Interviewer: How does an antibody grip a site where exposed hydrophobic side chains lie among charges of both signs? That is the problem posed by LSU ribosomal protein L38E from Thermoproteaceae.

The target sequence: MPKEIFLVELWKKYGEKAQVVRVKRYEDFVKLKARLSGYLYTIRVPPDKAEQLISELKAKNVKVEEV

The starting antibody Fv: VH: QVQLQQSGPRLVRPSQTLSLTCAISGDSVGKDGALWSWIRQSPSRGLEWLGRTYYNDRWNNDYAVSVKSRITVNPDTSRNQFTLQLNSVTPEDTALYYCAREYTEGDSLYPAYWGQGTLVTVSS VL: QSALTQPASVSGSPGQSITISCTGTSSDILIIKYITWYQQHPDKAPKVLLYYVTNRASGVSSRFSGSKSGNTASLTISGLQAEDQADYHCSSVADEDIIVFGGGTKLTVL

Modelled complex:
Amino acid sequence: MPKEIFLVELWKKYGEKAQVVRVKRYEDFVKLKARLSGYLYTIRVPPDKAEQLISELKAKNVKVEEV
Amino acid sequence: QVQLQQSGPRLVRPSQTLSLTCAISGDSVGKDGALWSWIRQSPSRGLEWLGRTYYNDRWNNDYAVSVKSRITVNPDTSRNQFTLQLNSVTPEDTALYYCAREYTEGDSLYPAYWGQGTLVTVSS
Amino acid sequence: QSALTQPASVSGSPGQSITISCTGTSSDILIIKYITWYQQHPDKAPKVLLYYVTNRASGVSSRFSGSKSGNTASLTISGLQAEDQADYHCSSVADEDIIVFGGGTKLTVL
């Protein structure tokens, strides 16, 4: 069962260590999902915040996939 | 404005189930992303967050570790309310119970709007 | 016990400034980033004063201000008034968005 995380800095603890981060874009928000050892940690963010997060993750060599 | 209205005091015997209801006005319990929580307060433990429910693609719950095995928080969309159910109560569960609406905007998470509180006494 | 430590009591005289601390463990520096402060008068629900360490809630006097340093957040009340006598709480967010509260601080205005 996915675990929803509401705060960006708390989610980043998982995102920066993820095997892969998957990005799904919706009308008014973006969902990022971090997969770690069979667990899935999810956050919803505004589009501009999503772009900041994706850039930070790529800078740390985290695999990011658009879905 | 969101307002939260709780029922009056409860007397519950040990081992029974505590059930509390929080009625919502000014918003919908099922509003996407809205967070509805229970918090209790006692002289010995102070304020203690218990858990929440929210709708985000589906109904979700988060619970404090200390009560996770005994707690259920459920929405009731038809009556626009949410409930706390706490099983197998002991005198340690005696407290003033609050319902709350939590905010997540501005990179913060906190109970912003509080009900008036319901005094619960667990005694034989 | 609580992941957030507050002094049990603080006192001050009218017109003075006082500070109430809320300290997290040294290993969880993010916990201080999400500090919310509440004021609670007797027989009343807590009322939010500040969130995200420094942001005042709507209608809250500028006499209330917040800061942080290291793993400690501070609430400062300037120009202390009799009606400031109350309990003050801090809260933050732990892993998986669990909310935690400090033990509370009783402010006495002498």

Designer: It has to cover the greasy groups while accommodating the charges around them. All structures and binding changes here come from computation, with nothing measured. H: and L: mark the binder's heavy and light chains, target residues have no prefix, and numbering is sequential along each chain.

Interviewer: The first trial is H:N56->R in CDR-H2, where the asparagine hydrogen-bonds to E4 and R44. What happens?

Designer: Predicted affinity rises, and this becomes the baseline. The arginine forms a salt bridge with E4 and lies against F6 and R44. Those gains apparently outweigh having a positive charge near R44.

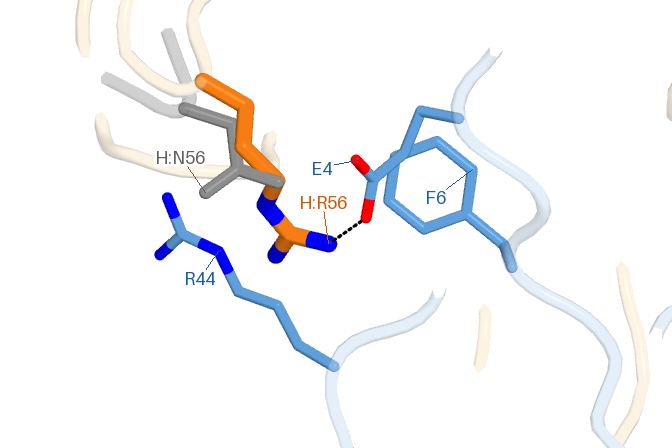
H:N56->R, with the old side chain gray, the new one orange, and target residues E4, F6 and R44 blue. Throughout, dashed lines are the polar contacts of just the one model drawn; the text goes by what most predictions agree on, which may be fewer bonds.

Interviewer: What about H:R56->Y/H:D57->N, replacing that arginine and an aspartate paired with K31 and R44?

Designer: It scores below the baseline. Tyrosine keeps the packing and asparagine hydrogen-bonds to R44, but the salt bridges go. Lost charge pairing is the likely cost, though I cannot divide it between the substitutions.

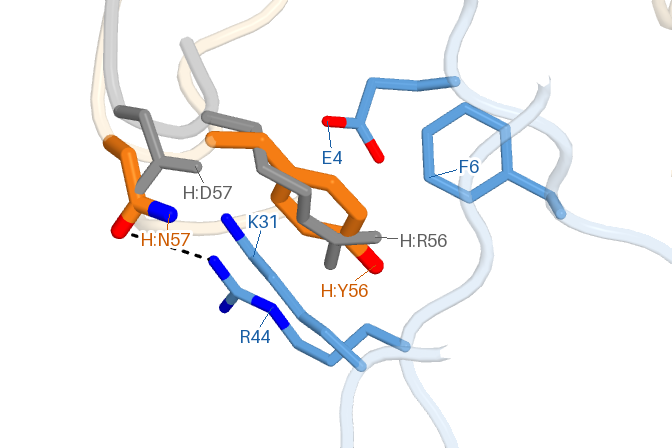
H:R56->Y/H:D57->N with E4, F6, K31 and R44.

Interviewer: In CDR-L3, L:E96 rests against K3 and hydrogen-bonds to it through the backbone. What does L:E96->Y do?

Designer: Predicted binding is about the same, so glutamate stays. Tyrosine contacts K3 and Y14 without that hydrogen bond, perhaps an even trade.

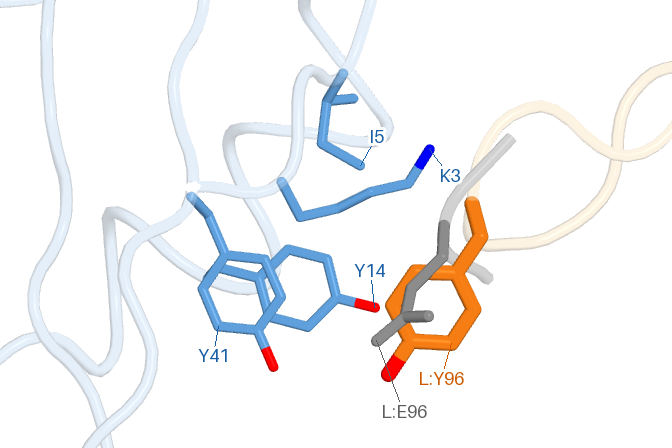
L:E96->Y with K3, I5, Y14 and Y41.

Interviewer: And H:R56->D, reversing the charge that pairs with E4?

Designer: Predicted affinity falls. Aspartate finds K31, but sits close to the negative E4 and no longer covers F6, while H:D57 loses its salt bridge to R44. Repulsion and shorter reach probably both contribute.

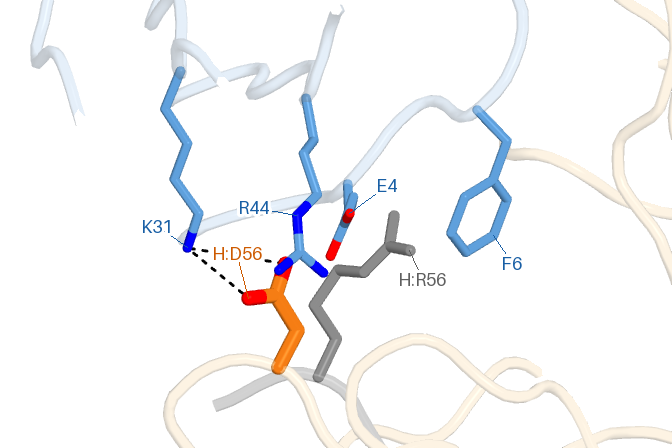
H:R56->D with E4, F6, K31 and R44.

Interviewer: H:L35 in CDR-H1 leans on F6. How does H:L35->Y fare?

Designer: It scores level with the baseline and is not kept. Tyrosine also meets F6, but H:Y54 loses that contact and H:R56 loses its salt bridge to E4. The larger ring may compensate, or that bridge may be only part of the arginine's value.

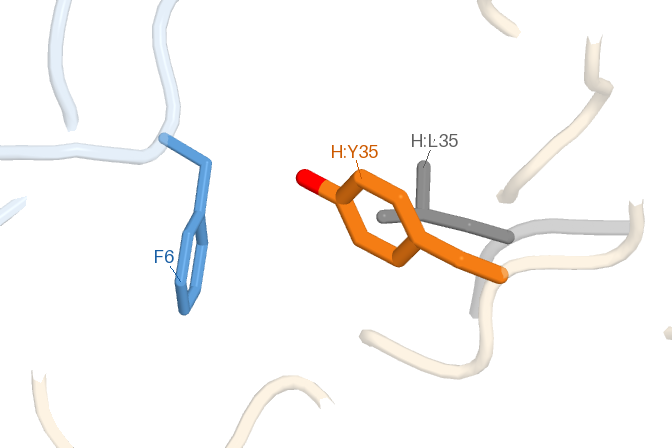
H:L35->Y with F6.

Interviewer: Next is H:G106->L/L:D97->M. The CDR-H3 glycine has no lasting contact, while the CDR-L3 aspartate touches I5 and F6 and hydrogen-bonds to the F6 backbone.

Designer: Predicted binding is stronger, and both are carried forward. Methionine spreads across I5, F6, L7 and L10, while the leucine finds no stable partner. Elsewhere, H:D107 meets L7, L:D95 hydrogen-bonds to Y14, and L:E96 forms a salt bridge with K3. A flexible nonpolar chain plausibly suits this hydrophobic patch, but neither substitution is tested alone.

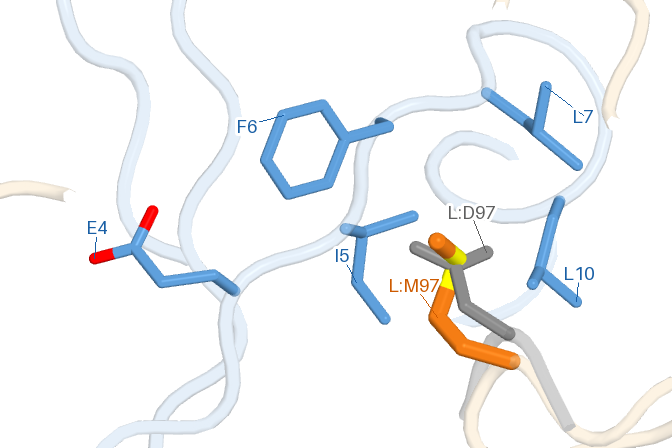
L:D97->M with E4, I5, F6, L7 and L10.

Interviewer: What of H:E105->T/H:S108->I in CDR-H3? The glutamate has no consistent contact, and the serine only grazes L7.

Designer: The pair scores above the baseline and replaces it. Threonine just brushes F6 and L7, and isoleucine brushes L7. The clearer change is next door: H:L106 now makes a backbone-to-backbone hydrogen bond with V8 and nestles against V8 and V45, as H:D107 gives up its hold on L7 and V8. I infer that the substitutions together reposition the loop.

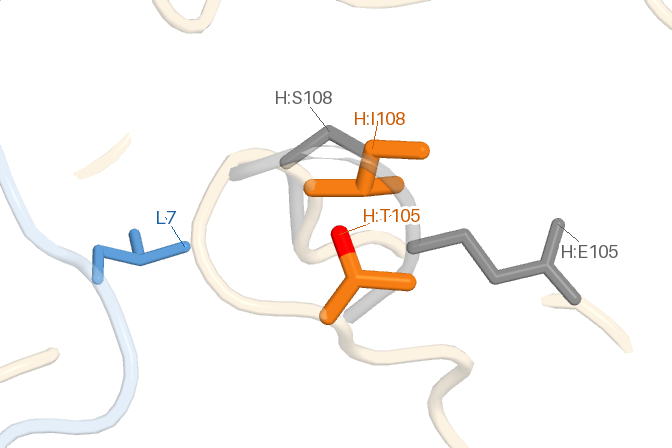
H:E105->T/H:S108->I with L7.

Interviewer: L:L30 in CDR-L1 now only skims E9 and K13. Does L:L30->E matter?

Designer: Predicted affinity hardly moves, and leucine stays. The glutamate forms no lasting contact, even with K13, which suggests that a nearby opposite charge is not enough to secure a salt bridge.

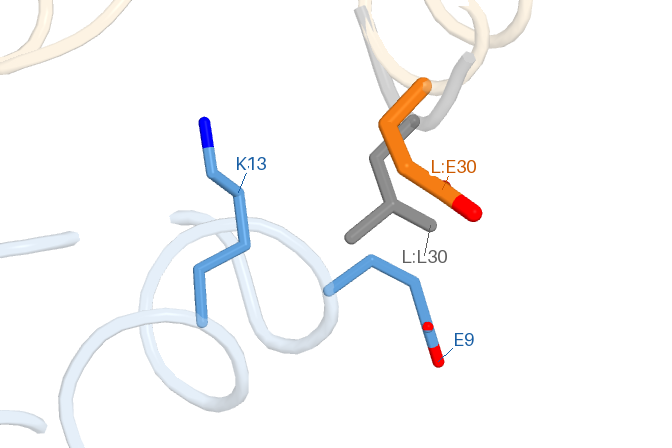
L:L30->E with E9 and K13.

Interviewer: Take H:R56->E/L:E96->L. The arginine contacts E4, F6 and R44. The glutamate now pairs with K3 and hydrogen-bonds to Y41 and, through its backbone, Y14.

Designer: Predicted binding is far weaker. H:E56 pairs with R44 but crowds the like-charged E4. L:L96 touches K3 and Y39 and keeps the Y14 bond, but loses the K3 salt bridge and the Y41 bond. H:L106 also loses its V8 hydrogen bond and V45 contact. Disrupting charge pairs in both chains may explain the size of the drop.

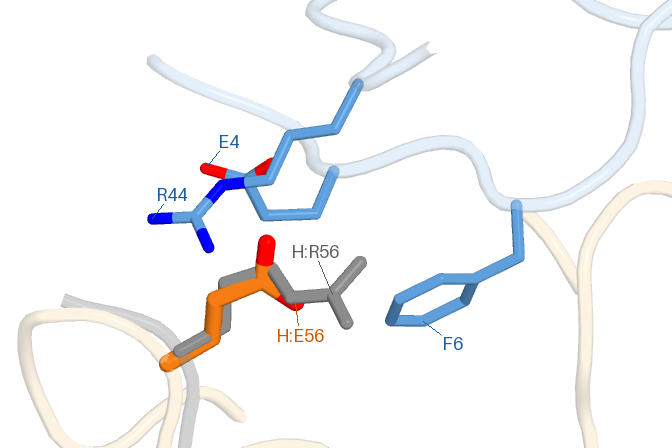
H:R56->E with E4, F6 and R44.

Interviewer: How about H:R56->N/H:T104->I, changing the same arginine and a CDR-H3 threonine that sits against F6?

Designer: That scores below the baseline. Isoleucine reaches both F6 and L7, but asparagine makes only glancing contact with E4, F6 and R44. Given the first trial, removing arginine is the likelier cause.

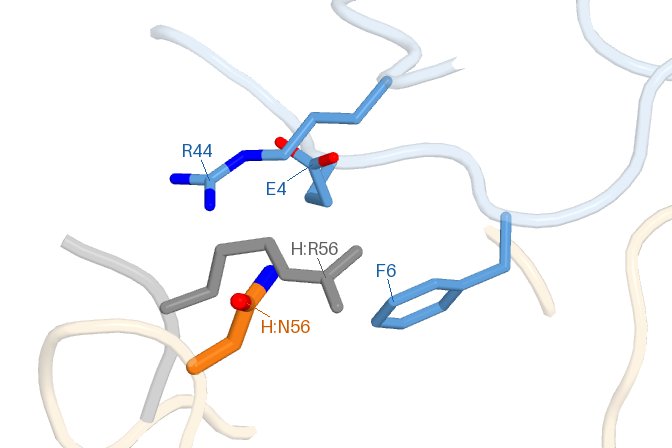
H:R56->N with E4, F6 and R44.

Interviewer: And H:R56->N/L:A94->G, where the accompanying change is to an alanine lightly touching L10?

Designer: Predicted affinity falls sharply. Asparagine again scarcely reaches its neighbours, glycine still only brushes L10, and L:Y34 loses its hydrogen bond to the L10 backbone. Glycine may loosen CDR-L3, but the contacts do not fully explain so large a fall.

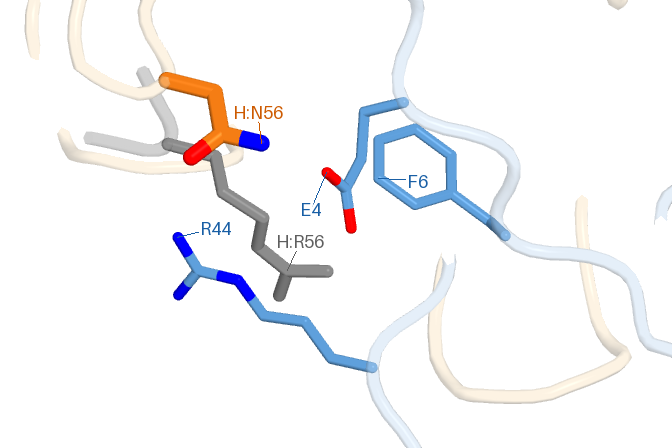
H:R56->N beside E4, F6 and R44.

Interviewer: H:D57->S/L:M97->N changes the partner of K31 and R44, along with the methionine covering I5, F6, L7 and L10. What follows?

Designer: Predicted binding is essentially unchanged, so the baseline stands. Serine hydrogen-bonds to R44, while asparagine touches F6 and bonds to the backbone of E4 and F6. Packing shifts nearby, with H:R52 meeting F6 as H:R56 and H:T104 leave it. The new hydrogen bonds may offset the lost salt bridges and hydrophobic cover.

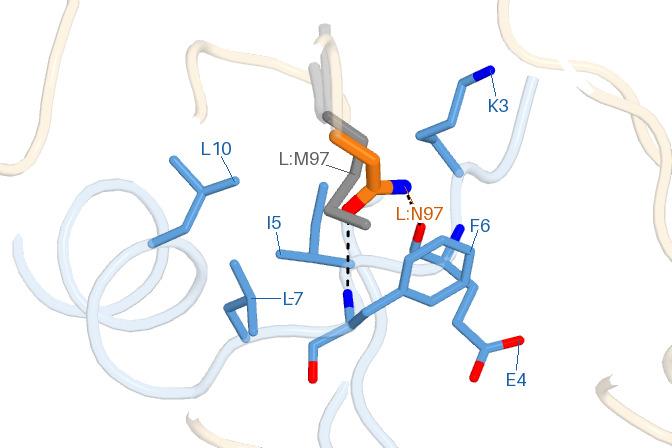
L:M97->N with K3, E4, I5, F6, L7 and L10.

Interviewer: Consider H:D107->Q/L:V93->W. The aspartate is at the edge of L7, and the valine presses against it.

Designer: Predicted binding is weaker. Glutamine stays marginal, while tryptophan spans L7, E9 and L10. However, the salt bridges from L:K33 to E9 and H:D57 to K31 disappear, as does the contact of H:Y54 with E4. The bulky ring may disturb the fit, though its effect is not isolated.

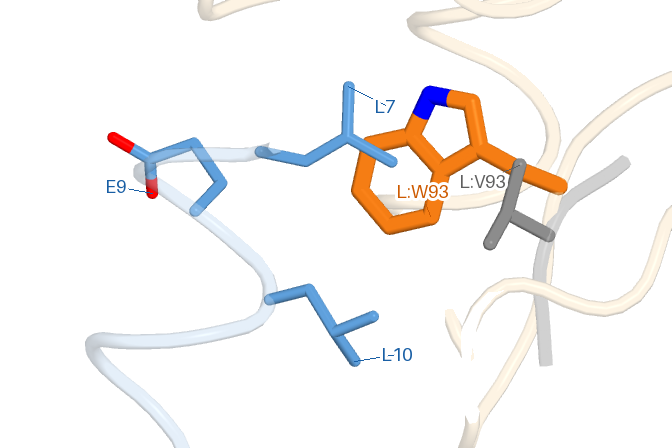
L:V93->W with L7, E9 and L10.

Interviewer: In CDR-L2, L:Y52 hardly reaches E9. What comes of L:Y52->W?

Designer: It scores about even with the baseline and is not adopted. Tryptophan makes no persistent contact, so this position probably lies outside the working interface.

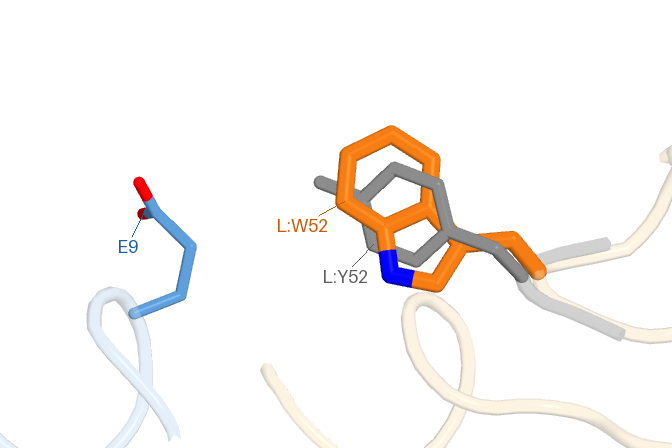
L:Y52->W with E9.

Interviewer: What about H:L106->I/L:Y34->S? The leucine holds V8 and V45. The CDR-L1 tyrosine lies against L7 and E9 and hydrogen-bonds to the backbone of E9 and L10.

Designer: Predicted affinity falls. Isoleucine keeps the V8 interactions but misses V45. Serine merely grazes L7, and L:K33 loses its salt bridge to E9. Serine seems too short to stand in for tyrosine, although either substitution could contribute.

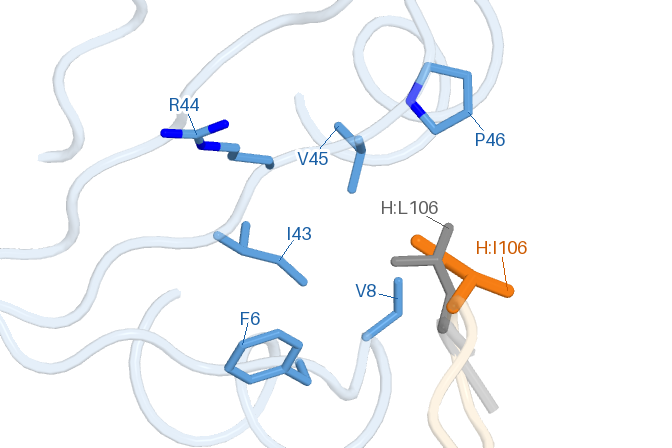
H:L106->I with F6, V8, I43, R44, V45 and P46.

Interviewer: Which variant ranks highest overall?

Designer: The one carrying H:N56->R/H:E105->T/H:G106->L/H:S108->I/L:D97->M. Its predicted binding is far stronger than the starting design's, and its interface is modelled with confidence.

Its sequence: VH: QVQLQQSGPRLVRPSQTLSLTCAISGDSVGKDGALWSWIRQSPSRGLEWLGRTYYRDRWNNDYAVSVKSRITVNPDTSRNQFTLQLNSVTPEDTALYYCAREYTTLDILYPAYWGQGTLVTVSS VL: QSALTQPASVSGSPGQSITISCTGTSSDILIIKYITWYQQHPDKAPKVLLYYVTNRASGVSSRFSGSKSGNTASLTISGLQAEDQADYHCSSVADEMIIVFGGGTKLTVL

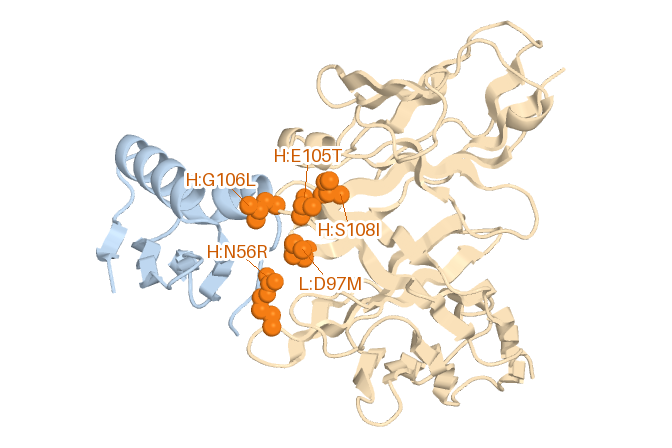
The whole final complex, with the target pale blue, the binder pale orange, and side chains that differ from the start as orange spheres.

Interviewer: So what does this target want from a binder?

Designer: The predictions favor nonpolar cover for the stretch from I5 to L10, surrounded by matched charges. H:L35, H:Y54 and H:T104 meet F6, while H:L109, L:V93 and L:Y34 meet L7, the last also bonding to the target backbone. L:M97 spans the patch, though a backbone-bonding asparagine does about as well alongside H:S57. In CDR-H3, H:T105 and H:I108 are favored together, apparently helping H:L106 settle against V8 and V45.

Among the charges, the clearest preference is for the long, positive H:R56 beside E4. Acidic side chains face K3, K13, K31 and R44, and L:K33 faces E9, though H:D57 and L:E96 can be replaced in some settings. The predictions argue against acidic or neutral replacements for H:R56 and, less certainly because they come in paired substitutions, against enlarging L:V93, shrinking L:Y34 or putting glycine at L:A94. The changes tried at the fringe, at L:L30 and L:Y52, bring no predicted gain.